Interface mutations in a nanobody modelled against a DUF7455 domain-containing protein

The surface covered by the nanobody on its target, a DUF7455 domain-containing protein from Actinomycetota, consisted of strands bearing both aliphatic and charged side chains, together with neighbouring loops and part of a helix.

Target sequence: MAQTLLASTYLGALDRCDRCGAQAYVRAVLAAGELLFCAHHGREYGEKLSRDALLVEDNSSVLRSSSGSAAA

Starting nanobody: QVQLVETGGGSVQAGDSLTLSCAASERLSSFFVIGWYRQVPGKEREPVAALLLRDGETNYADSVEGRFTISRDNAKNTMYLRMSSLKPEDTAVYYCAAFRRYGRRVSKPYWGQGTQVTVSS

Predicted structure:
Amino acid sequence: MAQTLLASTYLGALDRCDRCGAQAYVRAVLAAGELLFCAHHGREYGEKLSRDALLVEDNSSVLRSSSGSAAA
Amino acid sequence: QVQLVETGGGSVQAGDSLTLSCAASERLSSFFVIGWYRQVPGKEREPVAALLLRDGETNYADSVEGRFTISRDNAKNTMYLRMSSLKPEDTAVYYCAAFRRYGRRVSKPYWGQGTQVTVSS
Repeated sequence: MAQTLLASTYLGALDRCDRCGAQAYVRAVLAAGELLFCAHHGREYGEKLSRDALLVEDNSSVLRSSSGSAAA
Repeated sequence: QVQLVETGGGSVQAGDSLTLSCAASERLSSFFVIGWYRQVPGKEREPVAALLLRDGETNYADSVEGRFTISRDNAKNTMYLRMSSLKPEDTAVYYCAAFRRYGRRVSKPYWGQGTQVTVSS
């Protein structure tokens, strides 16, 4: 099963979930192009995305990891 | 205009190795992620391998992990897929793909024309 790669790209308030329009935290790079998902739809589709996407960036995971590690 | 050209496909026997090449018309470092897909007739293209160009991180489909290696040669603007321990199930048309980043968004991919790999028992 493909692993989610760590994201280097910030997603902010202007980046909207393609399913519901809420703020996106997940980027999936697919053969047809990118899709963005809120945390809810990212989790809901997570298994399918890990199979179908070339790359999945989970910016909430990267933000937690970076903030926690820096502790500065 | 980005052009990607695959070479290296062919017919081999199960257990053989084969290396595919994908030459790009521009520097590979201009892309966000590069990778390989494959397609069996009647199915959608499926991802095989990815290389994130910023840090060199790689990812593989479960069915090929430990057998396939994605790599690149920046001087030649070429990416590679080294395939070992090939199985008949690896028979497919293999496509290279390159994704560019524009600000916060990732582009639709640029595709090569595909190269056939056929693995016989």

Structures and outcomes were computed, not measured, with each effect judged by comparing predicted interfaces. Numbering ran sequentially along each chain and followed no antibody scheme. All mutations were in the nanobody, and the starting design served as the first lead.

The first mutant combined E57N and R104T. In CDR2, E57 had rested on target L5, while R104 in CDR3 had touched target L14, formed a salt bridge with target D15 and made a backbone hydrogen bond to target R27. Predicted binding was weaker, and the starting design was kept. No reliable pose emerged, so loss of the salt bridge was only a possible cause.

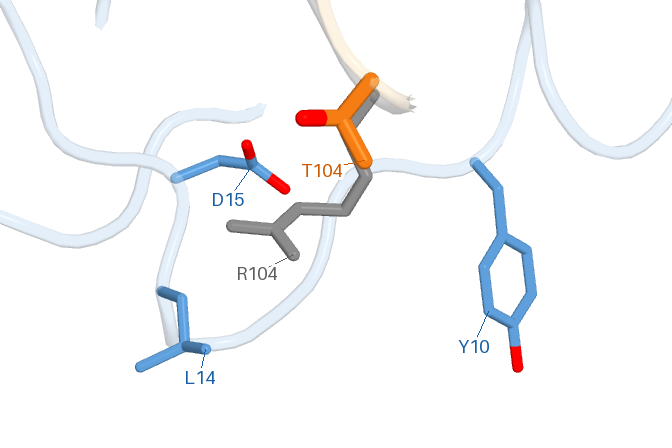
R104T near target Y10, L14 and D15, with the old side chain in gray, the new one in orange and target residues in blue. The close-ups each come from a single predicted structure, whose polar contacts are dashed; some don't hold up in repeat predictions, and the text doesn't count them.

N59L replaced a CDR2 asparagine that had hydrogen-bonded to the backbone of target Q3. The mutation was predicted to strengthen binding, and this mutant became the current lead. L59 lay against target M1, Q3, L5 and L55, and binder R54 gained a hydrogen bond to target S8. Burying leucine among these largely nonpolar neighbours probably outweighed the lost polar contact.

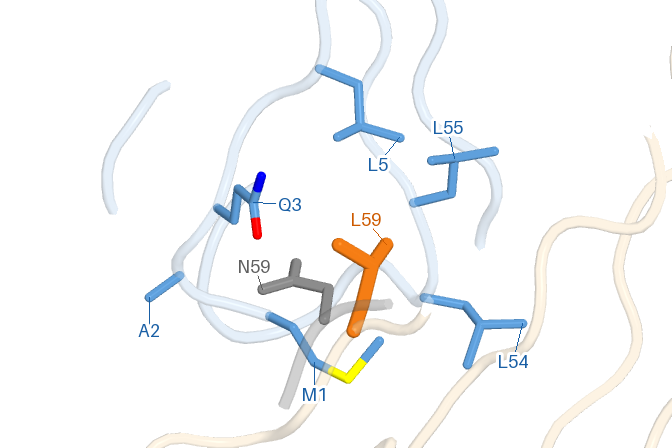
N59L among target M1, Q3, L5 and L55.

F99H and V106I both altered CDR3. F99 had contacted target V29, L30 and L54, and V106 had lain along target R27, V29 and E34, with a backbone hydrogen bond to the last. The modelled interface deteriorated sharply, and the pair was dropped. The nanobody could not be placed with confidence. Histidine may have been too polar for the aliphatic patch, or isoleucine too bulky beside the backbone contact.

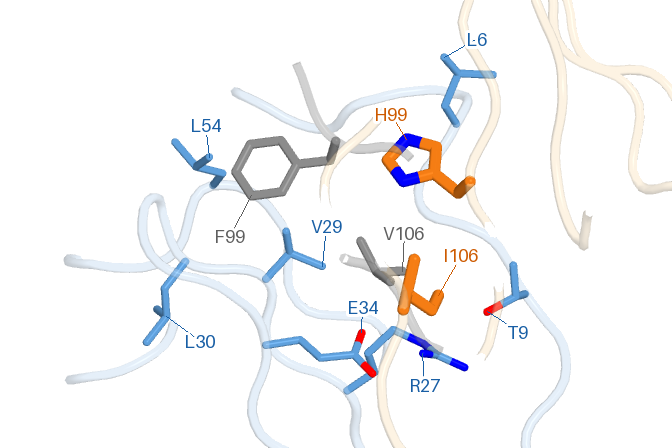
F99H and V106I with target R27, V29, L30, E34 and L54.

R104K exchanged the arginine that paired with target D15 and bonded through its backbone to target R27. Predicted binding was much weaker than for the current lead, and no dependable pose was found. Because lysine is also cationic, positive charge alone apparently did not account for arginine's role.

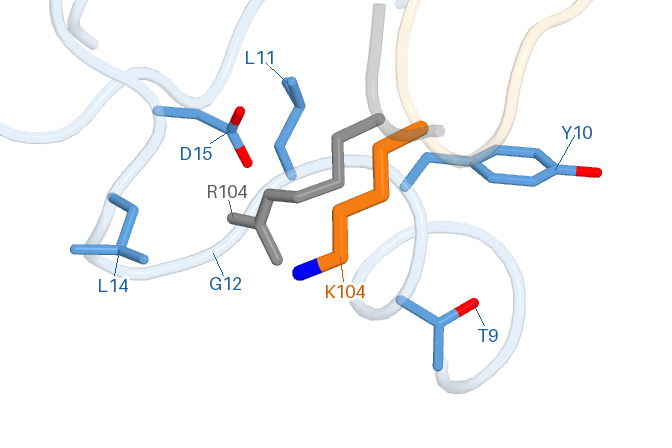
R104K beside target L11, L14 and D15.

The next mutant carried L59N and K108P. L59 had touched target M1, Q3, L5 and L55, whereas K108 in CDR3 had only grazed target A32 and G33. Together they were predicted to be very harmful and were not kept. The new contacts were uncertain, but the reversion presumably surrendered the leucine packing, and proline may also have constrained the loop.

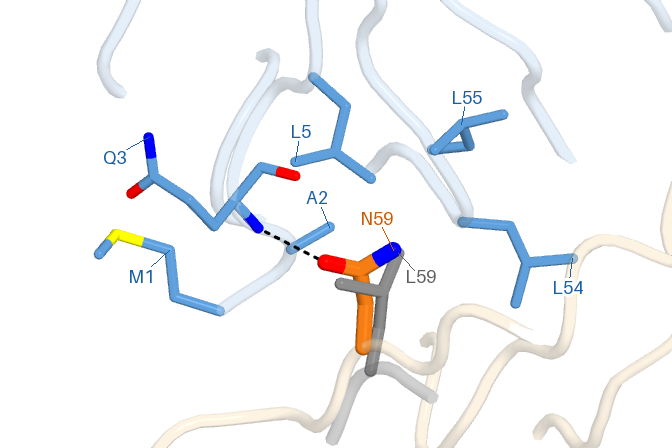
L59N with target M1, Q3, L5 and L55.

R101K was combined with R104Q. R101, in CDR3, had leaned on and hydrogen-bonded to target T9, and R104 had engaged target D15 and R27. Predicted binding fell far below that of the current lead. No trustworthy complex was obtained, although removing both guanidinium groups could have loosened the loop's polar attachments.

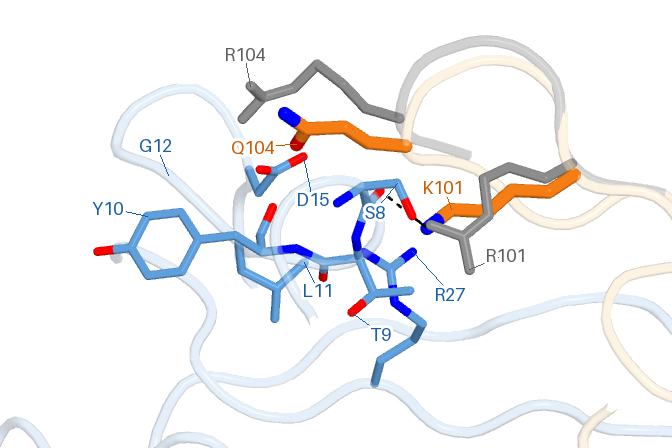
R101K and R104Q near target T9, D15 and R27.

V33I and R105Y changed a CDR1 valine touching target L54 and a CDR3 arginine that formed a salt bridge with target E34 while lying near the like-charged target R27. The pair was predicted to weaken binding greatly and was discarded. With the pose unresolved, either loss of the salt bridge or crowding by isoleucine remained plausible.

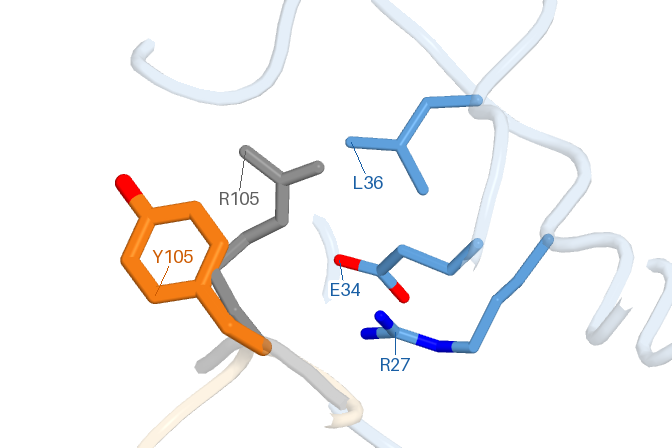
R105Y overlaid on the earlier design's pose, with target R27, E34 and L36.

L59N and R104T were then paired, replacing the leucine against target M1, Q3, L5 and L55 and the arginine at target D15 and R27. The modelled interface deteriorated severely, leaving the current lead in place. No credible pose showed why, but giving up nonpolar packing and a salt bridge together may have been costly.

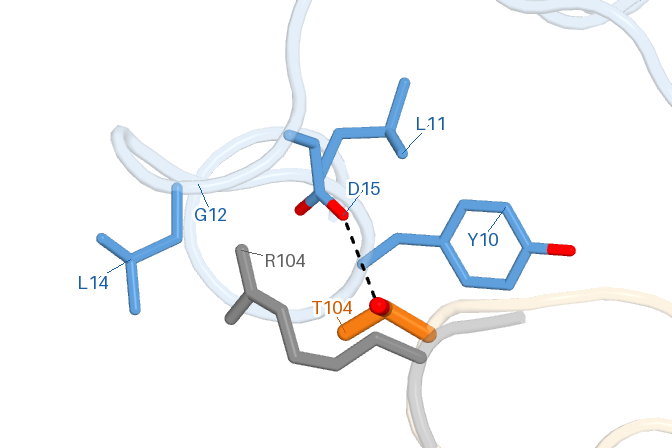
R104T alongside target Y10, L14 and D15.

E57D and L59E both fell in CDR2. E57 had hydrogen-bonded to target Q3 and touched target L5, and L59 had contacted both as well as target M1 and L55. Predicted binding was far weaker, and neither mutation was retained. The geometry was uncertain, but a carboxylate would be expected to fit poorly in leucine's nonpolar surroundings, and the shorter aspartate may have lost its reach.

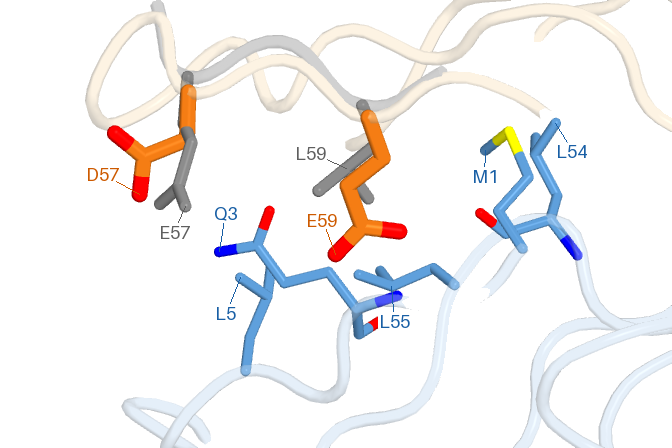
E57D and L59E superimposed on the earlier design's pose, with target Q3, L5 and L55.

Another mutant joined E57T, at the contact with target Q3 and L5, to F99Y, at the ring lying on target V29, L30 and L54. The modelled interface improved, and both mutations entered the current lead. T57 made no persistent contact, while Y99 stayed against target V29 and L54 and hydrogen-bonded to the backbone of target L30. Adding a hydroxyl while keeping the ring was a likely benefit, although neither mutation was tested alone.

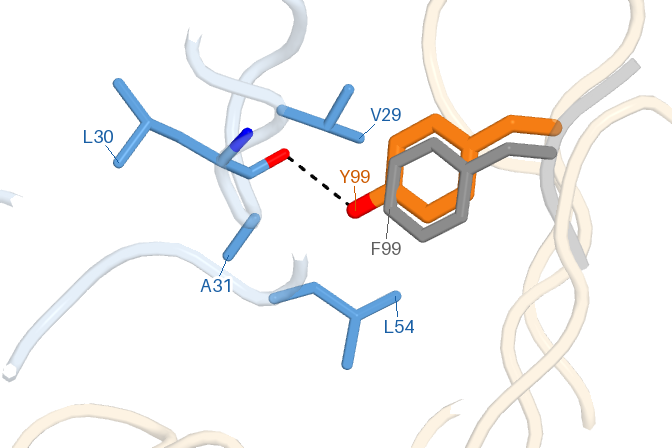
F99Y with target V29, L30, A31 and L54.

F32K and P109L replaced a CDR1 phenylalanine resting on target L55 and a CDR3 proline resting on target A31. The combination was predicted to be highly harmful and was set aside. No pose could be assigned reliably. Lysine may have been a poor partner for the target leucine, or losing proline may have relaxed a useful loop shape.

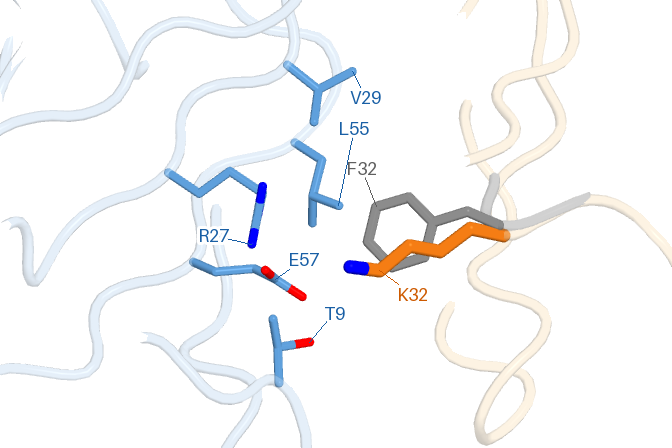
F32K placed on the earlier design's pose, near target R27, L55 and E57.

L52Y altered a CDR2 leucine that also touched target L55. Predicted binding was essentially unchanged, so the current lead kept leucine. Y52 preserved that contact and hydrogen-bonded to target E57, and binder F32 gained contact with target R27. The added contacts did not explain the neutral result, though an exposed hydrogen bond often merely replaces one with water.

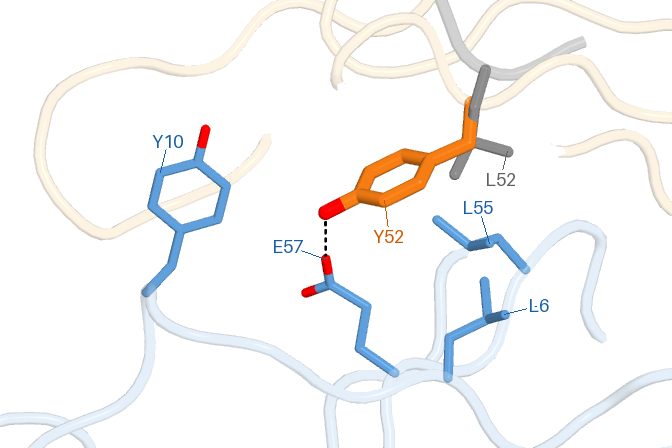
L52Y beside target Y10, L55 and E57.

A50I and R104M came next. A50, in CDR2, had sat against target L54, and R104 had contacted target L14, D15 and R27. These mutations were predicted to weaken binding markedly and were not adopted. In the absence of a dependable pose, crowding by isoleucine could not be distinguished from methionine's inability to pair with the target aspartate.

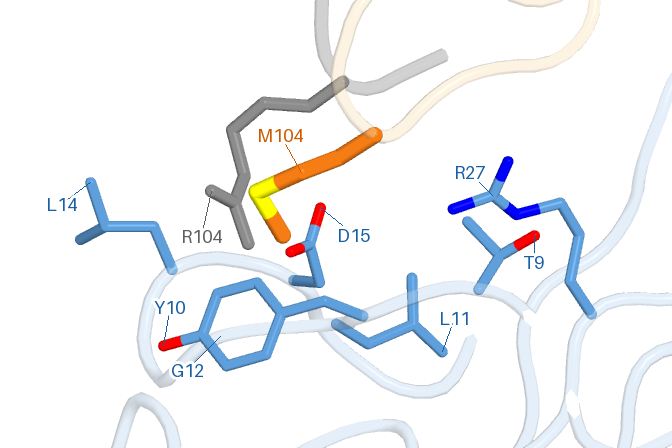
R104M near target L14, D15 and R27.

F32Y was paired with R104T, changing the ring on target L55 and the arginine at target L14, D15 and R27. Predicted binding was stronger, and the mutant became the current lead. Y32 kept its contact and also touched and hydrogen-bonded to target E57. T104 hydrogen-bonded to target D15 and preserved the backbone bond to target R27. Binder V33 and T57 gained contacts with target L55 and L5, respectively. Since R104T had also appeared in two unfavourable mutants, tyrosine may have supplied the gain while threonine was tolerated in this setting, but no mutant separated them.

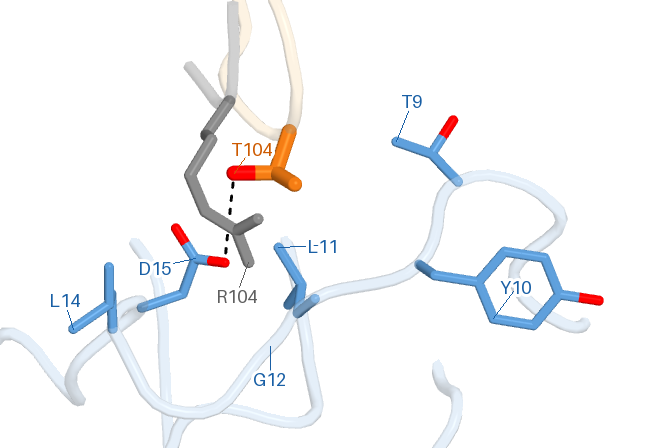
R104T with target T9, L14 and D15.

Y32F and L59T removed the hydroxyl bonded to target E57 and the leucine against target Q3, L5 and L55. The modelled interface deteriorated, and the current lead stood. F32 still touched target L55 and E57 but lacked the hydrogen bond, while T59 traded the leucine's packing for a hydrogen bond to the backbone of target L54. Either loss could have contributed.

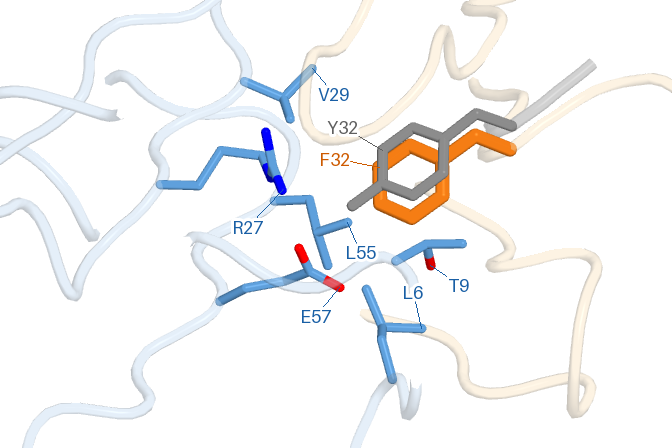
Y32F near target R27, L55 and E57.

V33F and A50F enlarged two small residues that had touched target L55 and L54, respectively. Predicted binding was much weaker, and the mutant was rejected. Both rings reached target L54, and F33 also met target V29. However, binder Y37 lost its packing with target L54, and binder Y32 left target L55 and E57, hydrogen-bonding to target T9 instead. The added bulk probably displaced neighbours that had already fitted well.

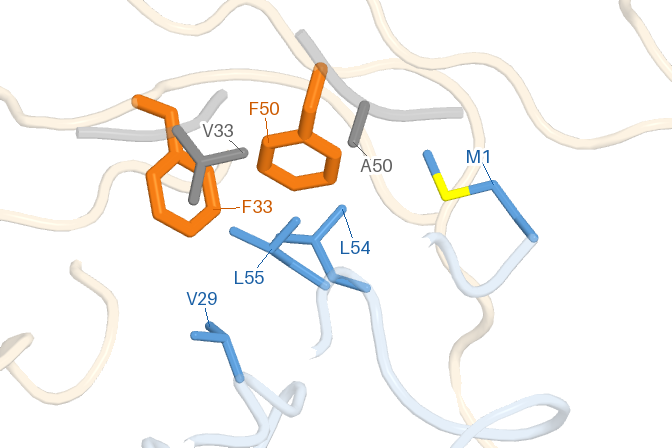
V33F and A50F with target V29, L54 and L55.

The best design overall carried F32Y, E57T, N59L, F99Y and R104T, and its predicted binding was far stronger than that of the starting nanobody, with a confidently modelled interface.

Final nanobody: QVQLVETGGGSVQAGDSLTLSCAASERLSSFYVIGWYRQVPGKEREPVAALLLRDGTTLYADSVEGRFTISRDNAKNTMYLRMSSLKPEDTAVYYCAAYRRYGTRVSKPYWGQGTQVTVSS

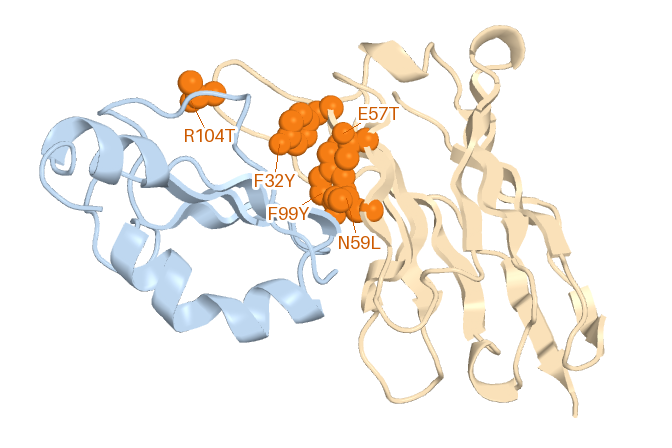
The final complex, with the target in pale blue, the binder in pale orange and side chains differing from the start as orange spheres.

Overall, the predictions favoured a close nonpolar fit around target V29, L54 and L55, edged with hydrogen bonds. On the binder, this meant leucine at position 59, the only gain isolated by a single mutation, and tyrosines at 32 and 99 that combined ring packing with bonds to target E57 and the backbone of target L30. Small residues at binder positions 33 and 50 appeared to leave room for their neighbours, while framework Y37, P47 and W111, which were never varied, covered the region around target A31 and L54.

In CDR3, the favoured designs kept binder R101 against target T9, and binder R105 and V106 against target E34. Position 104 held arginine or, in the final setting, threonine, each reaching target D15 while its backbone bonded to target R27. The predictions disfavoured lysine at binder position 104 and, on the less direct evidence of paired mutations, polar or charged residues at 59, lysine at 32, histidine at 99 and added bulk at 33 and 50.